User: The surface for the binder to cover is a patch of strand, helix and loop on the DUF2188 domain-containing protein from Corynebacterium bovis.

The target sequence is: MSDNENANVHQTWDQDRQQWKVQSEGAEQAASYHDTEEEAREAAQTIARNRGTDWIKHRQEDNTIQERRSYSE

The starting binder, a nanobody, is: QVQLQESGGGLVQAGGSLRLSCAVSGSISSLSHTDWYRQAPGKQRELVASLGRRGNTNYADSVKGRFTITRDNAKNTVYLQMNSLKPEDTAVYYCHALDTSYAPTGEGEHYWGQGTQVTVSS

The two are predicted to dock like this:
Amino acid sequence: MSDNENANVHQTWDQDRQQWKVQSEGAEQAASYHDTEEEAREAAQTIARNRGTDWIKHRQEDNTIQERRSYSE
Amino acid sequence: QVQLQESGGGLVQAGGSLRLSCAVSGSISSLSHTDWYRQAPGKQRELVASLGRRGNTNYADSVKGRFTITRDNAKNTVYLQMNSLKPEDTAVYYCHALDTSYAPTGEGEHYWGQGTQVTVSS
């Protein structure tokens, strides 16, 4: 697993697992998987908040970016 | 620390069945996911079946209806029952686990077994 301590955190839908995936930019493996959007959001935002980077949420249906929040301050 | 050890692979004729086992050192019930992947020669590793902590399962389309993932918490073991096997199922099968139990806000820990060979003859 790569060390992505300054990376933004993506919340994407994983079609193979039918779950929300939380993964740092540049990482080879997910940080976590969650059954609900809300659980994934809490996990992803917590990581981004701890790093001071962005949480980036993608749309379930086509994985385009839907929402973004920066925690740099 | 979690360690995973697969067993139950072997040679079987098409149409046959095998049951793979994945023994987990440590508490299997604390893992958020336990999964099976496979990798055929010259191909990328692919997810075959996943089993979440709540018992929810998902399967690759190519194995739906033929493979079943289960977990026995008392034995700390995950199983993959493989029925109606086809030559295309020939691969090394890997057990995988993800542990997110330390903190709900931290990154999970990935663990992989060494794999067990399944060969399906036509």

How should I read the results?

Model: Every structure and every shift in binding here is computed, and none is measured. Numbering runs sequentially along each chain, without an antibody scheme. Each candidate is compared with the parent, the best design so far. The first parent is the starting nanobody, which has no reliable predicted placement on the target.

User: With p.His96Asp + p.Leu98Ile + p.His110Ala, does the binder become less sticky toward the target?

Model: Yes, it is predicted to be less sticky. These CDR3 swaps add an acid, reshape a hydrophobic side chain and remove a ring. Neither design docks convincingly, so no contact explains the decline and no single swap can be blamed. The parent stays.

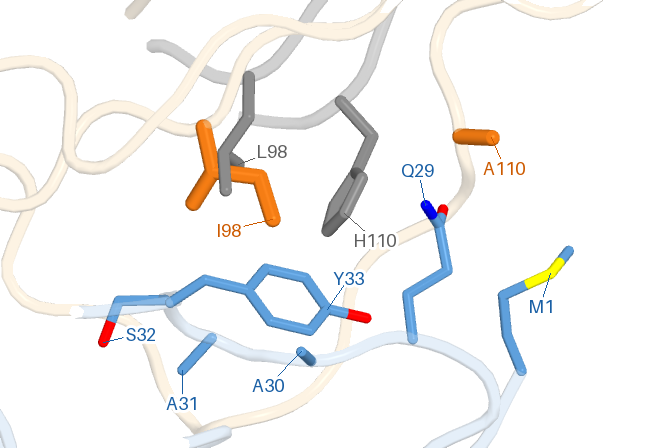
The p.Leu98Ile and p.His110Ala swaps are shown near target Gln29 to Tyr33, with old side chains gray, new ones orange and target residues blue. Each close-up shows one of several predicted models, with close polar atoms joined by dashes; the text goes by what most predictions agree on, which may be fewer bonds.

User: Would p.Arg54Tyr be a gain or a loss for binding?

Model: A predicted loss, so it is dropped. This CDR2 position trades a flexible, positive side chain for a neutral aromatic ring. The charge may matter on such an acidic target, but both poses are too uncertain to show that.

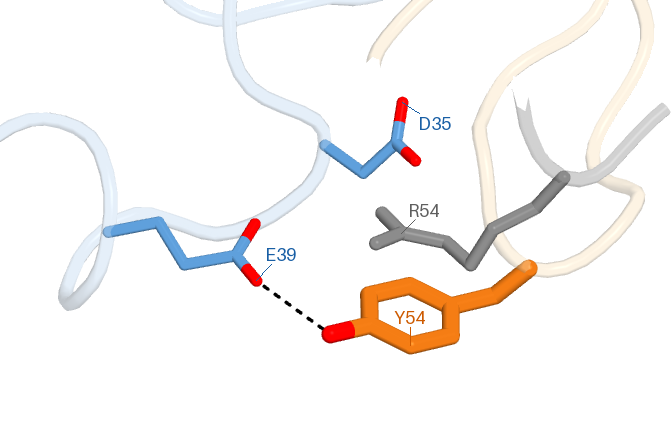
The p.Arg54Tyr swap is shown with target Asp35 and Glu39.

User: Suppose someone swaps in p.Asp35Thr. Is that an upgrade?

Model: No, a predicted downgrade, and the binder keeps Asp35. Threonine can still form hydrogen bonds at this CDR1 position, but it has no negative charge. With neither design settling into place, the reason remains open.

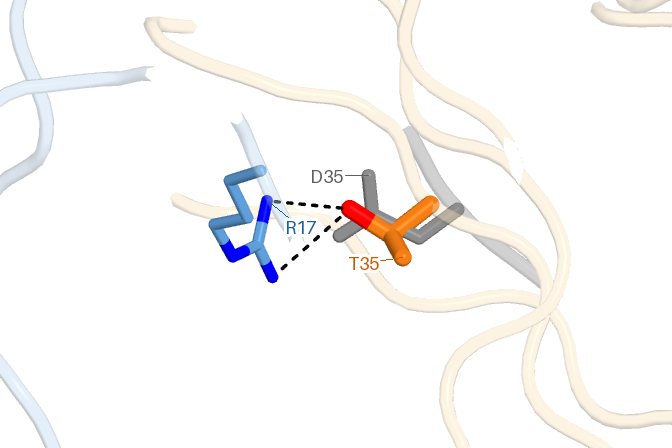
The p.Asp35Thr swap is shown with target Arg17.

User: In what direction, if any, would p.His33Trp move binding?

Model: Downward, by prediction. Tryptophan puts a larger, greasier ring into CDR1, and the binder still finds no dependable pose, so there are no contacts to interpret. The starting design remains the parent.

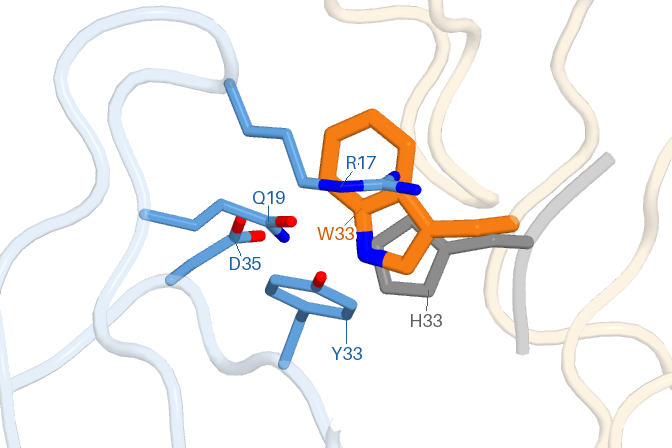
The p.His33Trp swap is shown with target Arg17, Gln19, Tyr33 and Asp35.

User: Does p.His33Asn + p.Asn56Ile + p.Ala103Leu leave affinity intact?

Model: No, predicted affinity actually increases, and a credible pose appears. In CDR1, the binder's Asn33 forms a hydrogen bond with target Gln19 and rests against target Tyr33. Ile56 in CDR2 lies against target Asp35, and Leu103 in CDR3 meets target Ala31.

A compact amide suits a polar partner, and the two hydrophobic side chains offer more surface to bury. Since the swaps arrive together, none can take the credit alone. All three pass into the new parent.

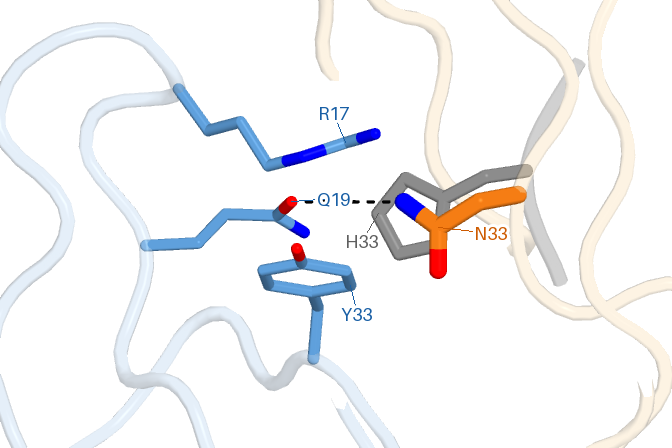
The p.His33Asn swap is shown with target Arg17, Gln19 and Tyr33.

User: Does p.Pro104Glu make the binder less sticky?

Model: Yes, less sticky in the prediction. Pro104 in CDR3 nestles against Thr46 and Ile47 on the target's helix, whereas glutamate only grazes target Thr46 and Asn50. The binder also loses the salt bridge from Arg54 to target Glu39 and the contact of Thr100 with target Ser32.

It gains a backbone hydrogen bond between Arg54 and target Asp35, and its Glu107 meets target Ile47, but these evidently fall short. A rigid, nonpolar ring probably fits this helix better than a flexible acid. Proline stays.

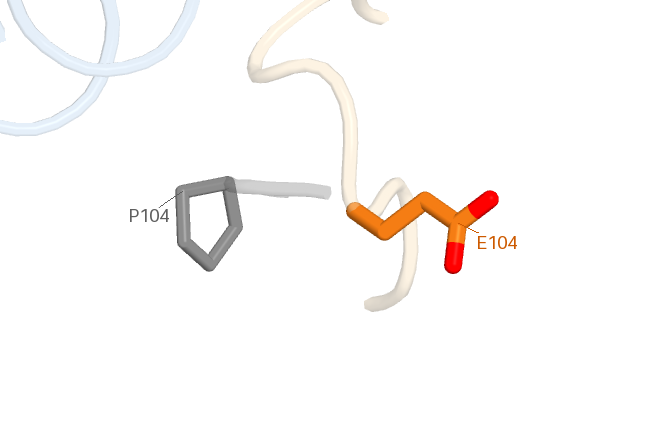
The p.Pro104Glu swap is shown with the old binder laid onto the new pose and no target residue near enough to draw.

User: Is p.Tyr102Ala a gain or a loss?

Model: A predicted gain, and it is carried forward. Neither tyrosine nor alanine at this CDR3 position keeps up a contact with the target. The one addition is a hydrogen bond from the binder's Glu107 to target Asn4. Removing the bulky ring may let the loop settle differently, though the contacts do not establish that.

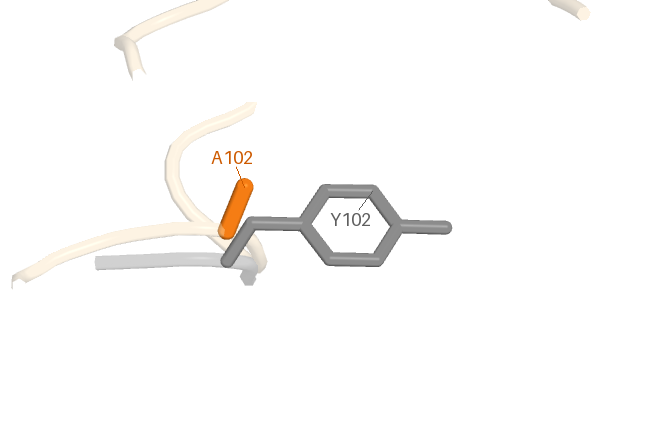
The p.Tyr102Ala swap is shown with no target residue near enough to draw.

User: Would p.Leu103Lys + p.Pro104Gln + p.His110Glu be an upgrade?

Model: No, a large predicted downgrade, with no trustworthy pose left. In the parent, Leu103 touches target Ala31 and Ile47, and Pro104 touches target Thr46 and Ile47. The binder's His110 lies against target Gln29 and hydrogen-bonds to both that residue and the backbone of target Ala30.

The candidate puts charged or polar groups over a largely nonpolar patch and replaces the histidine ring with an acid. Any of these could contribute, and none is kept.

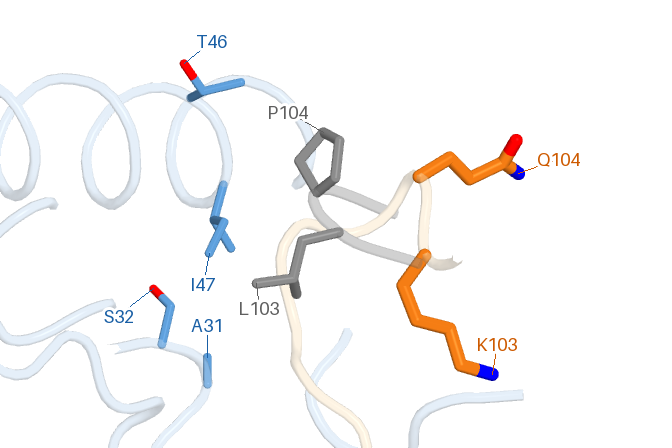
The p.Leu103Lys and p.Pro104Gln swaps are laid onto the parent's pose beside target Ala31, Ser32, Thr46 and Ile47.

User: Which way, if at all, does p.Ile56Leu move binding?

Model: In neither direction; predicted binding stays about level. Leucine leans on target Asp35 just as isoleucine does. The two have the same size and differ in branching, which this contact seems to tolerate. The parent keeps Ile56.

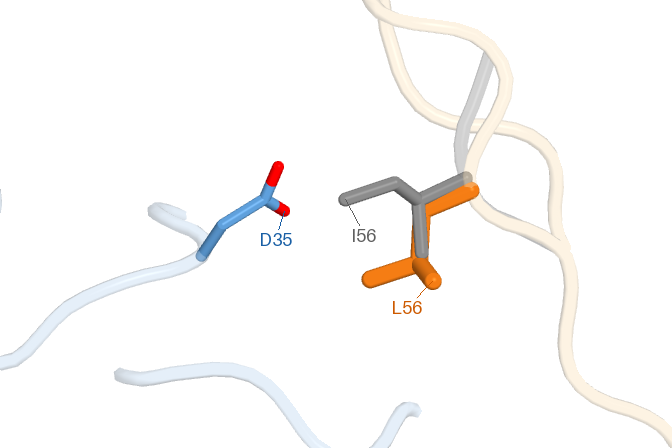
The p.Ile56Leu swap is shown with target Asp35.

User: Does affinity stay intact with p.Leu103Tyr?

Model: No, predicted affinity drops steeply. Tyrosine gives up leucine's hold on target Ala31 and Ile47 and finds no lasting partner. Next door, the binder's Pro104 comes off target Thr46 and Ile47, and its Glu107 loses the bond to target Asn4.

Glu107 instead forms a salt bridge with target Arg51, and the binder's Gly108 makes a backbone hydrogen bond with target Ala31, yet these do not compensate. The long, rigid ring probably cannot fit where leucine sits, so the loop shifts. Leu103 stays.

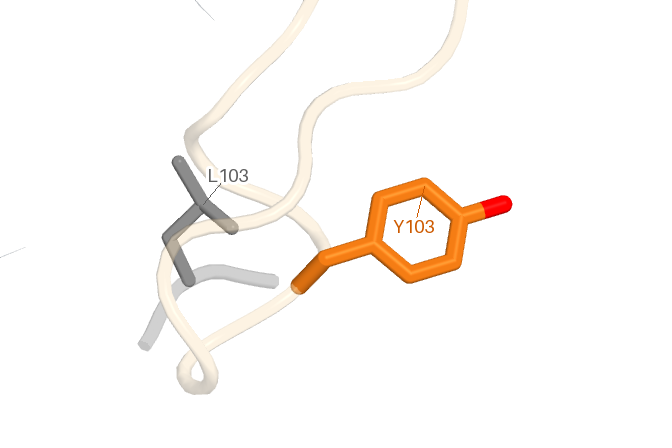
The p.Leu103Tyr swap is shown with the old binder laid onto the new pose and no target residue near enough to draw.

User: With p.Asp35Leu + p.Arg54Phe + p.Gly106Asp, is the binder less sticky?

Model: Yes, it is predicted to be far less sticky, and its placement becomes unreliable. In the parent, the binder's Asp35 forms a salt bridge with target Arg17, and its Arg54 pairs with target Asp35 and Glu39. Leucine and phenylalanine can make neither pairing.

Gly106 has no regular target contact, but aspartate there could restrict the bending of CDR3. The lost charges are a plausible cause, although the effects cannot be separated. The parent is unchanged.

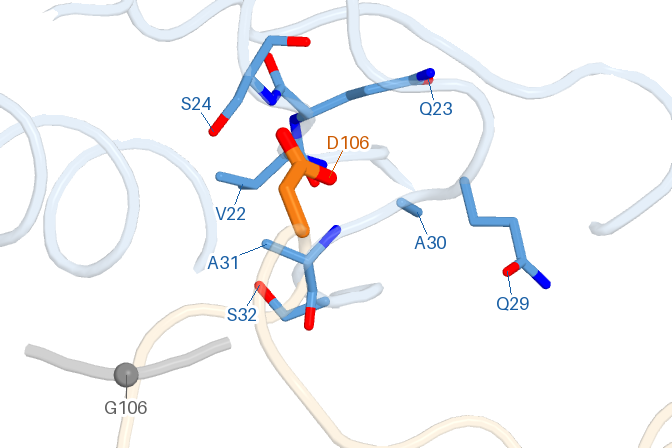
The p.Gly106Asp swap is laid onto the parent's pose near target Val22 to Ser24 and Gln29 to Ser32.

User: Would p.Ser50Asn count as a gain or a loss?

Model: A gain, according to the prediction. Serine at this CDR2 position only brushes target Arg17, while asparagine presses against it and hydrogen-bonds to its backbone. The slightly longer amide appears to close the gap. The binder's Asn58 loses its own contact with Arg17, and His110 loses its hydrogen bond to target Gln29, but the balance is favorable. This candidate becomes the parent.

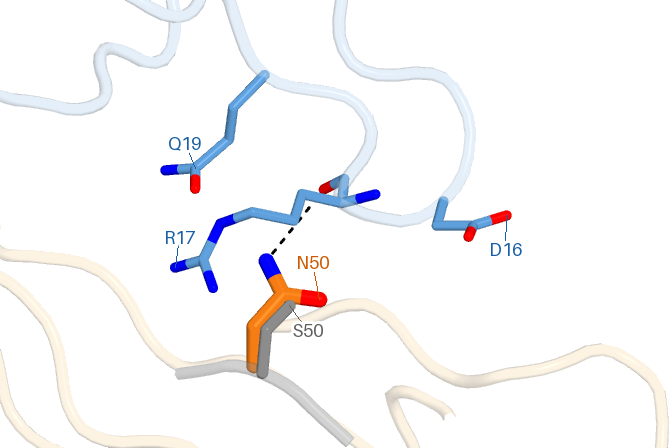
The p.Ser50Asn swap is shown with target Asp16, Arg17 and Gln19.

User: Suppose that position gets p.Asn50Tyr. Is that an upgrade?

Model: No, it is modelled as a severe downgrade. Tyrosine keeps both the backbone hydrogen bond and the packing with target Arg17, and it also reaches target Gln19. The binder's His110 even regains its bond to target Gln29. These contacts do not explain the drop. The ring may crowd a space that suits a small amide, but that is a guess. The binder keeps Asn50.

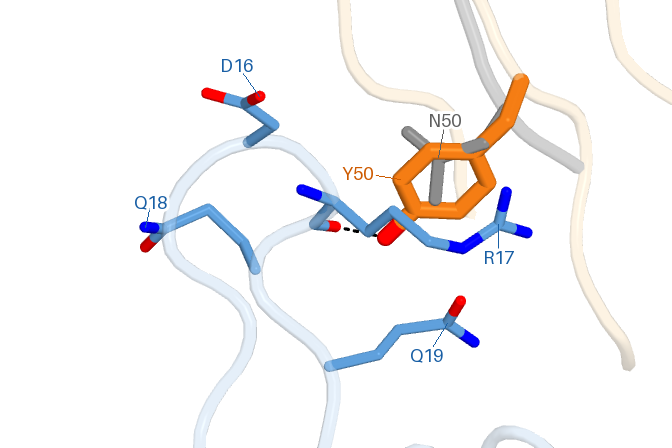
The p.Asn50Tyr swap is shown with target Asp16, Arg17, Gln18 and Gln19.

User: Where would p.Asp35Ser + p.Leu103Arg + p.His110Leu take binding?

Model: Sharply downward in the prediction, with no settled pose. Serine lacks the charge that the binder's Asp35 offers target Arg17. Arginine brings a charge to where Leu103 covers target Ala31 and Ile47. Leucine has no polar side-chain group to stand in for His110, which sits against target Gln29 and bonds to the backbone of target Ala30. With three anchors disturbed at once, the damage cannot be apportioned, and the parent stands.

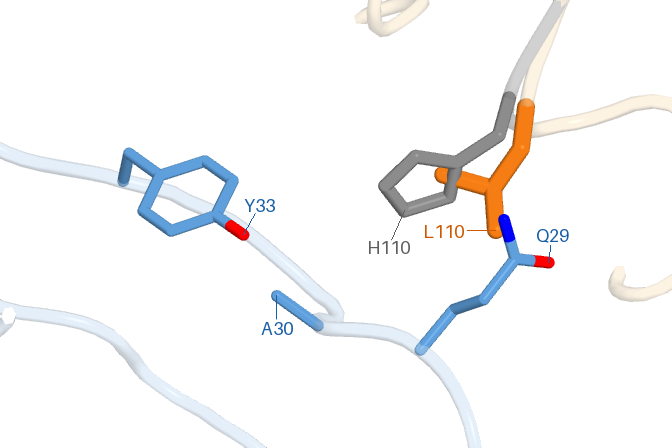
The p.His110Leu swap is laid onto the parent's pose beside target Gln29, Ala30 and Tyr33.

User: Does p.Glu107Pro leave affinity intact?

Model: Yes, predicted affinity is essentially intact. In this parent, Glu107 in CDR3 sits near target Asp3, a like charge. Proline removes that pairing and only skims Asp3. Relieving a repulsion might be expected to help, but near the target's possibly mobile N-terminus it seems to matter little. Glu107 is retained.

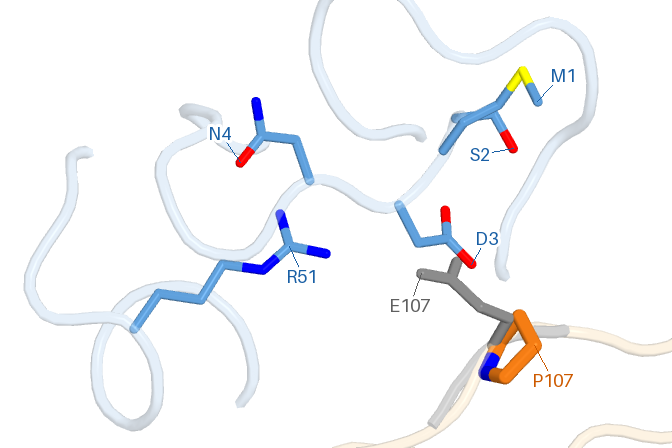
The p.Glu107Pro swap is shown with target Met1 to Asn4 and Arg51.

User: Is the binder less sticky with p.Arg54Lys?

Model: No, it is predicted to be about equally sticky. Lysine preserves the salt bridge with target Glu39, although the binder's Leu103 slips off target Ile47. Taken with the earlier decline for tyrosine, this suggests that positive charge matters more at position 54 than arginine's particular shape. The parent keeps Arg54.

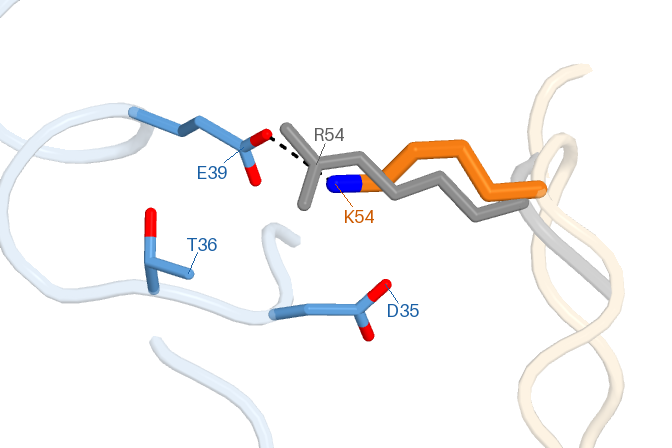
The p.Arg54Lys swap is shown with target Asp35, Thr36 and Glu39.

User: Which design comes out best overall?

Model: The one carrying p.His33Asn + p.Ser50Asn + p.Asn56Ile + p.Tyr102Ala + p.Ala103Leu. It is predicted to bind far better than the start, with a confidently modelled interface.

Its sequence is: QVQLQESGGGLVQAGGSLRLSCAVSGSISSLSNTDWYRQAPGKQRELVANLGRRGITNYADSVKGRFTITRDNAKNTVYLQMNSLKPEDTAVYYCHALDTSALPTGEGEHYWGQGTQVTVSS

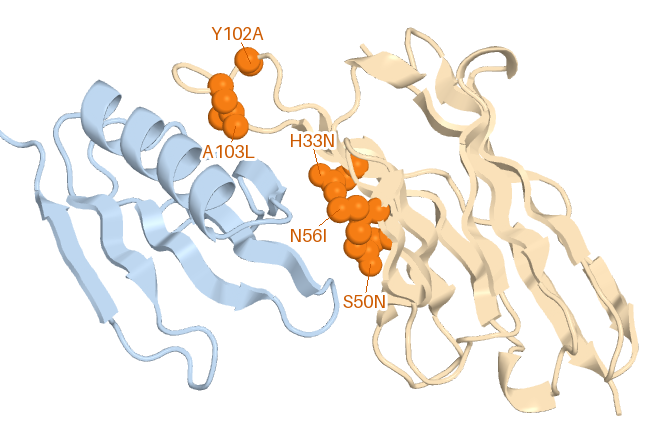
The final complex is shown with the target pale blue, the binder pale orange and side chains that differ from the start as orange spheres.

User: So what does this target want from a binder?

Model: The predictions favor surrounding target Arg17 with an acid at binder position 35 and a compact amide at 50, supported by framework Tyr37 and Leu47. Nearby, the binder's Asn58 engages target Asp16 and Gln18. Position 54 suits arginine or lysine facing target Glu39, and 56 accepts isoleucine or leucine against target Asp35.

In CDR3, they favor leucine at 103 and proline at 104, covering target Ala31, Thr46 and Ile47. The binder's Leu98 and Thr100 lie along the target strand at Ser32, and His110 holds target Gln29 and Ala30, though none of these three is tested alone. Alanine beats tyrosine at 102, and 107 tolerates glutamate or proline.

The predictions argue against tyrosine at binder positions 50 and 103 and an acid at 104. Less certainly, they disfavor tryptophan at 33, a charge at 103, and removing the charges at 35 and 54.